# A nanobody against a Rhodobacterales type IV pilus biogenesis protein

The starting design is a nanobody that sets all three CDRs, plus some framework, against the strands and loops of a type IV pilus biogenesis protein from Rhodobacterales. Numbering runs sequentially along each chain, not by an antibody scheme.

Target sequence: MTQSTPAPSNATTAQAATQENTLPLTGVTLIGTVIAPSGPTAFVRLARGAVKRVTPGDRINGAIVAAIGEGTLHLQRGSSVTALTMPGS

Starting nanobody: EVQLVESGGGVVQPGGSLRLSCVASRIISSSNPMAWYRQTPGNQRDWLATIIAGNIQAYADSVKGRFTVSRDNAKNTVYLQMNSLRPEDTALYYCRDLTGNYWGQGTLVTVSS

Backbone model:
């Protein structure tokens, strides 16, 4: 009645919105790393296909790029760490 | 709101060792990824090492085998143990909290004969 947007017919929507705030890392693929004196860089393909160049401190879907190694990328969200490795390794 | 303070820098002869400390002014999560960088005049800050949750560590090739990053969560402190120092290690050394993107003010290391 006074609510112009029914939040819980949005309850499914609210749950989806909660899921959107913690975007998944599935579909994110590590496609390259460069370890240079100026610092490490990783290249990732996002779920929608775009390629993103990242360095430590950057974010992917809300996760922090925590470490980049030879053919590896560690993403951290809170205390949870996700490791991506180059395909075919 | 987090202040990082590096210490432990100084003058040391080639082949010597130093341990740098980075103390956070407020309690930060013990799982925050923390990194060390260094900078010489006229150059960008160079990444050296990162320590992340699960005690996972990464190092730049130029320091691998000579530098070790560690943390003491009870003291809210991250360390950089630097061994076999060379003149090219002379720089201003910074720690960085990657979660909040906070930098310290730096501590100067001079390696000189």
């Amino acid at each position: 009645m006074t609510q112009s947007t029914p939040a819980p017919s949005n309850a499914t929507t609210a749950q989806a919105a909660t899921q959107e705030n913690t975007l998944p890392l599935t579909g994110v693929t590590l496609i390259g790393t460069v370890i240079a004196p100026s610092g490490p860089t990783a290249f990732v393909r996002l779920a929608r296909g775009a390629v993103k160049r990242v360095t430590p401190g950057d974010r992917i879907n809300g996760a922090i790029v925590a470490a980049i190694g030879e053919g590896t990328l560690h993403l951290q969200r809170g205390s949870s760490v996700t490791a991506l490795t180059m395909p075919g390794s | 709101e987090v202040q990082l303070v590096e210490s432990g820098g100084g003058v040391v002869q080639p082949g010597g060792s130093l341990r740098l400390s980075c103390v956070a002014s407020r309690i930060i999560s013990s799982s925050n990824p923390m990194a060390w960088y260094r900078q010489t005049p006229g150059n960008q800050r160079d990444w050296l090492a990162t320590i992340i949750a699960g005690n996972i560590q990464a190092y730049a090739d130029s320091v691998k085998g000579r530098f070790t990053v560690s943390r003491d969560n009870a003291k809210n402190t991250v360390y950089l143990q630097m061994n076999s120092l060379r003149p090219e290690d002379t720089a201003l050394y910074y720690c960085r909290d990657l979660t909040g993107n906070y930098w310290g003010q730096g501590t100067l290391v001079t390696v000189s004969s």

In CDR1, S31 makes a backbone hydrogen bond to target Q76 and rests on S79, while P33 lies against target A66 and Q76. In CDR2, I52 covers target A66 and H74, and I56 also meets H74. In CDR3, R96 hydrogen bonds to the backbone of target P56, L98 sits on P56 and A66, and T99 makes a backbone hydrogen bond to target R59 and touches I64. Framework W47 leans on target P40.

All structures and effects here come from computation, not experiment. Each step alters the reference, meaning the best design so far.

## CDR1 and CDR2 near target H74 and Q76

The predicted effect of S to N at position 31, in CDR1, is that binding gets neither stronger nor weaker. Asparagine keeps serine's backbone hydrogen bond to target Q76 and its contact with S79. A main-chain bond needs no particular side chain, which may explain the tolerance. S31 stays.

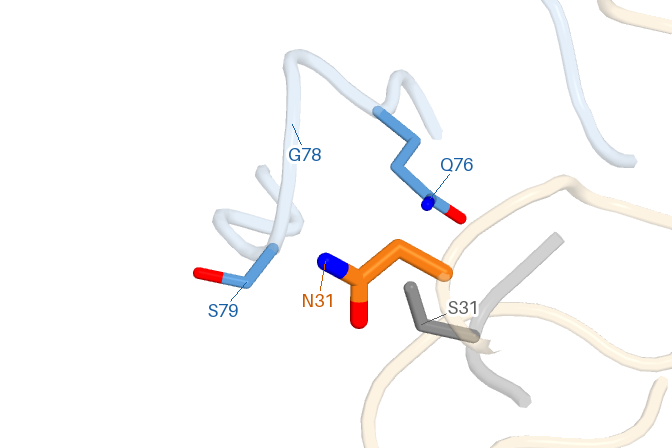
S to N at position 31 with target Q76, G78 and S79, showing the old side chain in gray, the new one in orange and target residues in blue. Only one of the repeated predictions is pictured each time, with dashes for its possible hydrogen bonds; the text follows the consensus of the predictions, so the two can differ.

In terms of predicted binding, I to Q at position 52, in CDR2, is neither a gain nor a loss. Isoleucine covers target A66 and H74, whereas glutamine, in a different pose, lies against A67 and I68 and hydrogen bonds to the I68 backbone. The polar amide seems to trade one arrangement for a comparable one, and the reference is unchanged.

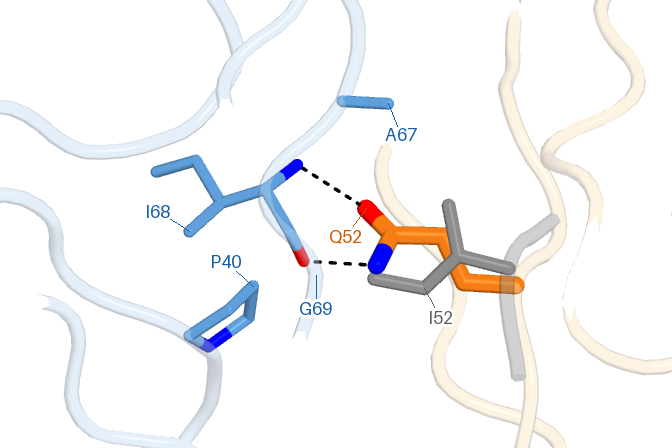
I to Q at position 52, with the old binder laid onto the new pose, near target P40, A67, I68 and G69.

Carrying A to G at position 53, the binder is expected to attach with about equal firmness. This CDR2 alanine only grazes target Q76, S79 and V81, so its methyl group probably contributes little. Glycine has no lasting contact and the pose changes. Alanine is kept.

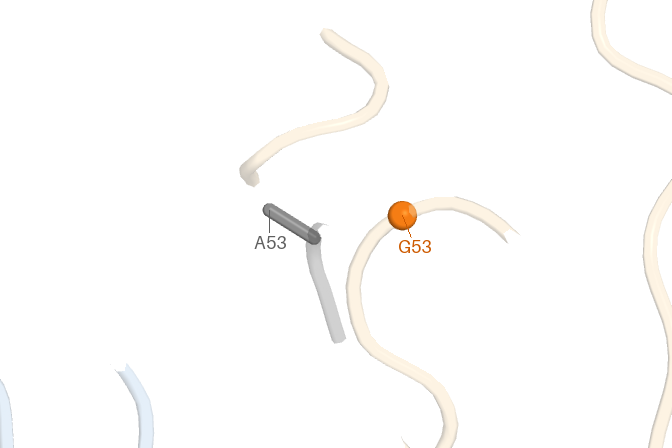
A to G at position 53, with the old binder laid onto the new pose and no target residue close enough to draw.

## CDR3 and CDR1 around target P56, I64 and A66

The variant with L to G at position 98 looks, in the model, like a worse binder than the reference. Leucine reaches from CDR3 onto target P56 and A66, and with glycine no reliable pose emerges. Removing the side chain presumably uncovers this nonpolar patch and loosens the loop, so the replacement is dropped.

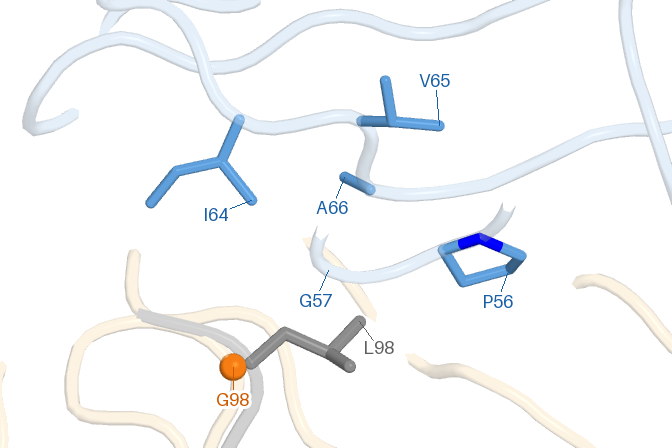
L to G at position 98, with the variant laid onto the earlier pose, near target P56, G57, I64, V65 and A66.

With P to Y at position 33, predicted affinity decreases. Proline fits against target A66 and Q76, but the tyrosine variant has no dependable placement. The large ring may crowd the site, or CDR1 may miss proline's backbone restraint. Proline remains.

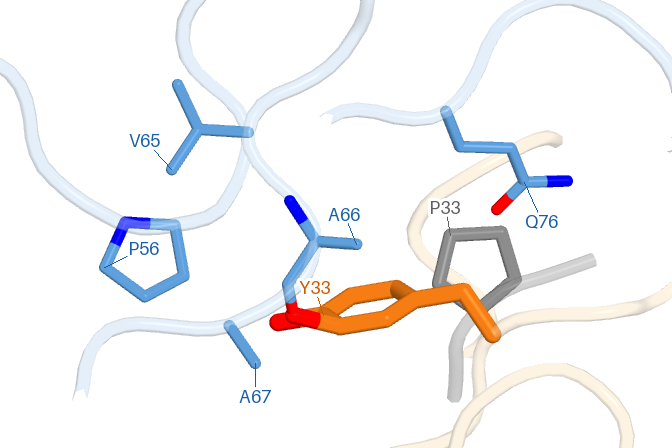
P to Y at position 33, with target P56, V65, A66, A67 and Q76.

The expected effect of T to R at position 99, in CDR3, is that binding stays about the same. Arginine preserves the backbone hydrogen bond to target R59 and the contact with I64, although binder P33 loses touch with target A66. The longer, charged side chain finds no new partner and is not adopted.

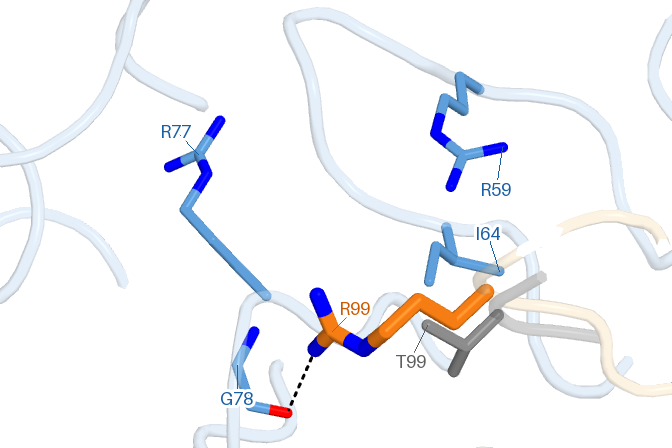
T to R at position 99, with target R59, I64, R77 and G78.

For computed binding, P to S at position 33 is a setback. Proline's contacts with target A66 and Q76 give way to a complex that cannot be placed with confidence. Since small serine fares poorly as well as tyrosine, crowding alone is an unlikely explanation, and proline's shape or rigidity probably matters. P33 is retained.

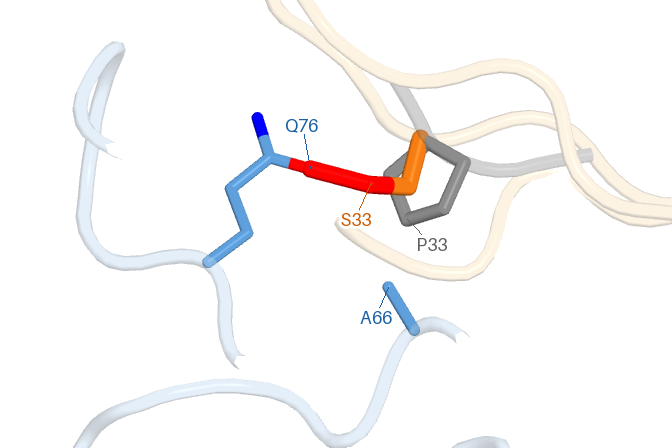
P to S at position 33, with target A66 and Q76.

Carrying L to M at position 98, the binder is predicted to attach more firmly. Methionine covers target P56 and A66 as leucine does, but the surroundings adjust. Binder Y37 gains a hydrogen bond to the target P56 backbone, W47 reaches target A67, and D61 meets target I35. Meanwhile binder I56 leaves target H74, and T99 leaves I64. The flexible, unbranched side chain may let the framework settle closer. This variant becomes the reference.

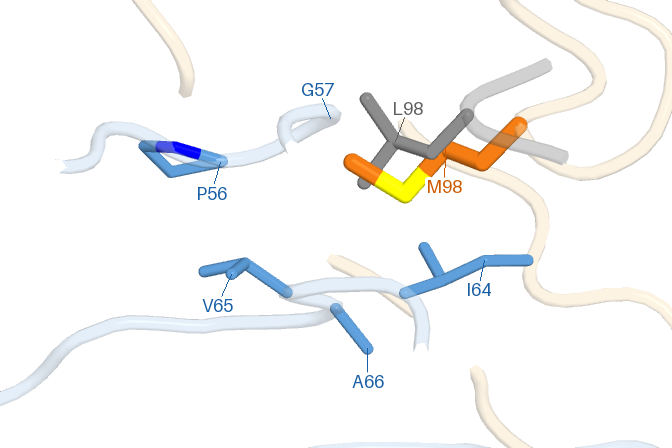
L to M at position 98, with target P56, G57, I64, V65 and A66.

## CDR2 and CDR1 along target A67, H74 and S79

The variant with A to V at position 58 looks like a better binder than the reference in the prediction. Alanine at this CDR2 site merely brushes target A67, while valine sits against both A67 and H74. Its extra methyl groups plausibly fill a gap beside the histidine ring. V58 joins M98 in the reference.

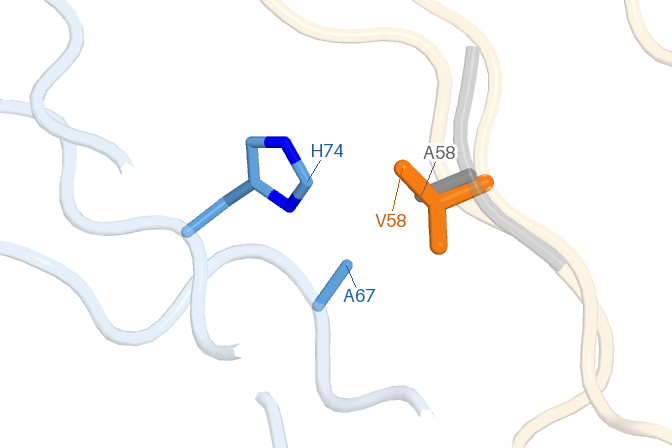
A to V at position 58, with target A67 and H74.

With S to D at position 31, affinity is expected to stay put. Aspartate keeps the backbone hydrogen bond to target Q76 and the contact with S79, and its charge finds no partner. Elsewhere, binder D46 loses target S38 and I52 loses target A66, at no evident cost. Serine stays.

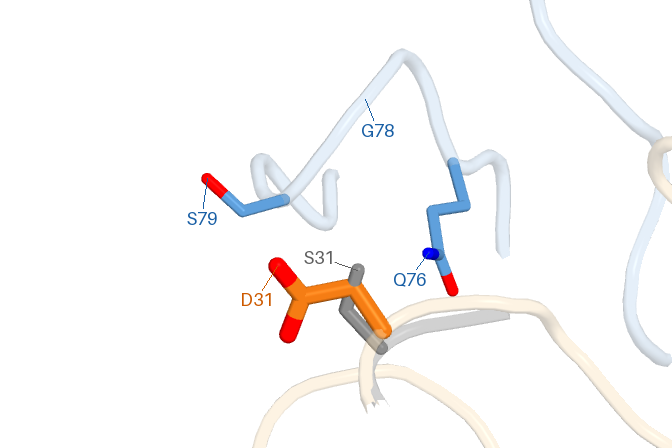
S to D at position 31, with target Q76, G78 and S79.

The computed effect of P to I at position 33 is that binding gets weaker. In the current reference, proline touches target I64 and Q76, and isoleucine adds A66 to these. However, binder R96 loses its hydrogen bond to the target P56 backbone, and D46 parts from target S38. Extra local packing appears to come at the expense of the fit elsewhere, so proline is kept.

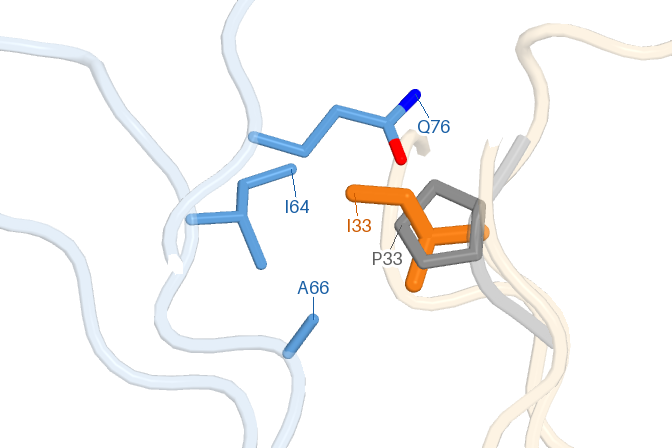
P to I at position 33, with target I64, A66 and Q76.

In terms of modelled binding, I to L at position 52 is an improvement over the reference. Both isomers contact target A66, H74 and V81. With leucine, binder I56 also reaches target V81, while D46 loses target S38. Moving the branch point away from the backbone may seat CDR2 better on this largely nonpolar surface. L52 is carried forward with V58 and M98.

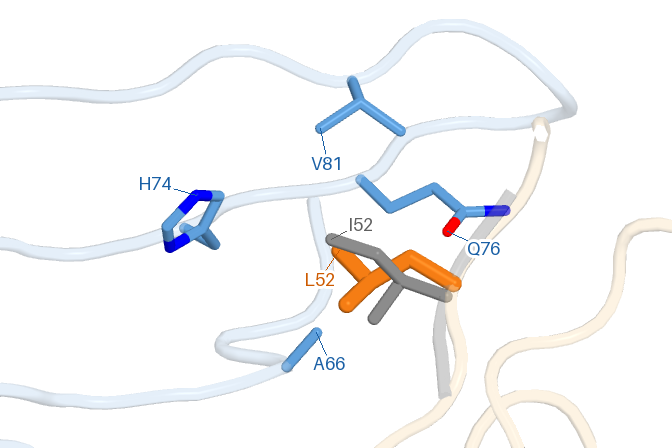
I to L at position 52, with target A66, H74, Q76 and V81.

Carrying S to D at position 31, now alongside L52, the binder is expected to hold on about as firmly as the reference. The backbone hydrogen bond to target Q76 and the contact with S79 again persist. The site seems indifferent among the small polar residues tried, and serine remains.

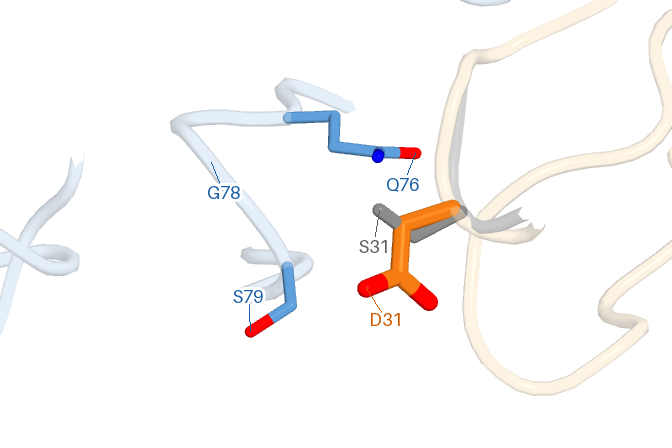
S to D at position 31, with target Q76, G78 and S79.

The variant with A to V at position 53 is predicted to be a worse binder than the reference. Alanine by now makes a backbone hydrogen bond to target Q76 and touches S79. Valine keeps both and also presses on Q76, and binder D46 regains target S38. But binder S31 loses target S79, and L52 loses target H74. The added bulk may nudge neighbouring residues away, and the replacement is discarded.

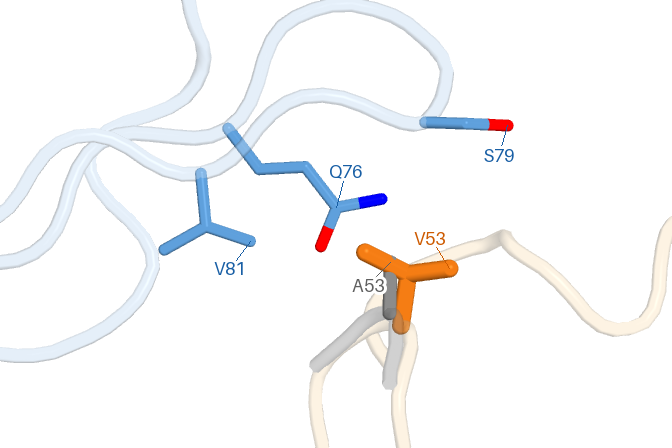
A to V at position 53, with target Q76, S79 and V81.

## CDR3 beside target P56 and R59

With R to G at position 96, predicted affinity falls sharply. Arginine hydrogen bonds to the backbone of target P56, and the glycine variant yields no trustworthy pose. That bond may be an anchor, although glycine could also disturb the shape of CDR3. R96 stays.

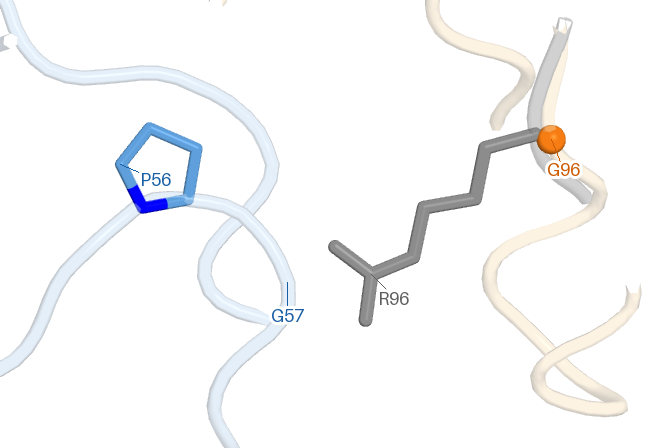
R to G at position 96, with the variant laid onto the earlier pose, near target P56 and G57.

The predicted effect of T to K at position 99 is that binding gets weaker. Lysine keeps threonine's backbone hydrogen bond to target R59 and adds contact with I64. However, binder M98 loses its own contact with I64, and L52 loses target H74. Arginine is tolerated here in the starting design, so charge alone is a poor explanation; lysine may instead compete with M98 for space. Threonine is retained.

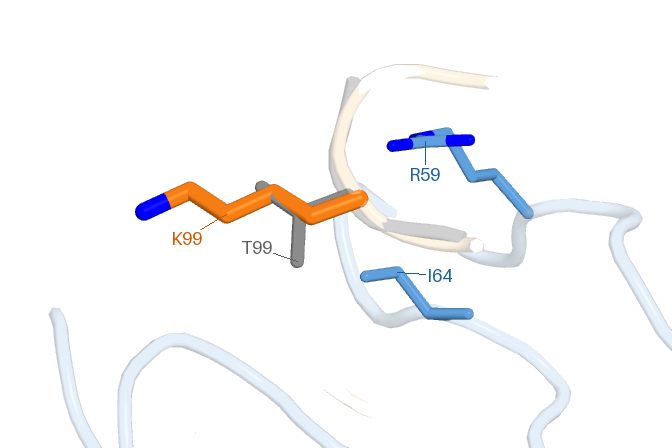
T to K at position 99, with target R59 and I64.

## CDR2 over target A66

For predicted binding, L to Q at position 52 is a large step backward. Leucine covers target A66, H74 and V81. Glutamine, in a changed pose, meets P40, P56 and A67 and hydrogen bonds to the I68 backbone. A similar shift costs nothing in the starting design, perhaps because there is less good packing to give up there. Leucine is kept.

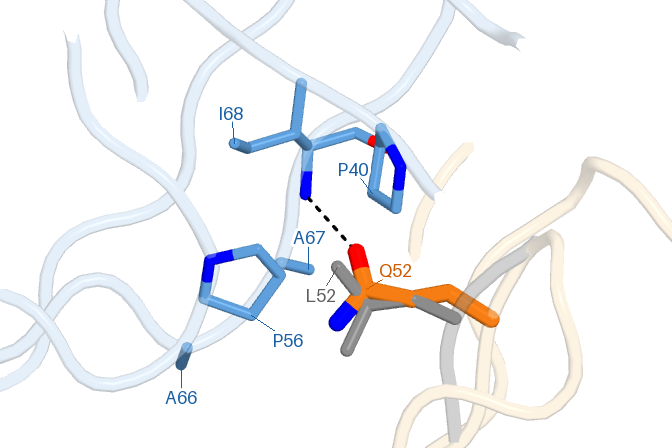
L to Q at position 52, with the old binder laid onto the new pose, near target P40, P56, A66, A67 and I68.

## The whole interface

The best design overall combines L to M at position 98, A to V at position 58 and I to L at position 52. It is predicted to bind far better than the start, with a confidently modelled interface.

Final nanobody: EVQLVESGGGVVQPGGSLRLSCVASRIISSSNPMAWYRQTPGNQRDWLATILAGNIQVYADSVKGRFTVSRDNAKNTVYLQMNSLRPEDTALYYCRDMTGNYWGQGTLVTVSS

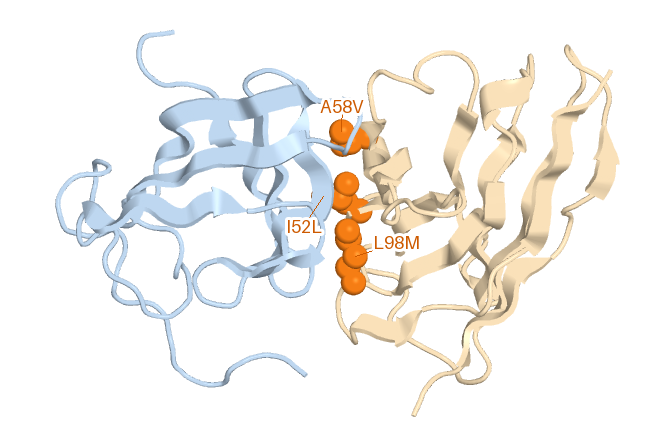
The final complex, with the target in pale blue, the binder in pale orange and side chains that differ from the start as orange spheres.

The predictions favor medium-sized hydrophobic side chains on this target: methionine at binder position 98 over target P56, I64 and A66, leucine at 52 over A66, H74 and V81, and valine at 58 against A67 and H74. Binder W47 and I56 extend that coverage. Around it, binder R96 and Y37 hydrogen bond to the backbone of target P56, and T50 to that of A66. Main-chain bonds tie binder S31 and A53 to target Q76, and M98 and T99 to target R59.

They also favor keeping proline at 33, arginine at 96, a small residue at 53 and threonine at 99, while position 31 accepts serine, asparagine or aspartate. They argue against glycine at 96 or 98, glutamine in place of L52, and replacements such as I33, V53 or K99 that gain a local contact while costing others. Binder D61 ends up near the like-charged target E70, a possible liability that no step tests.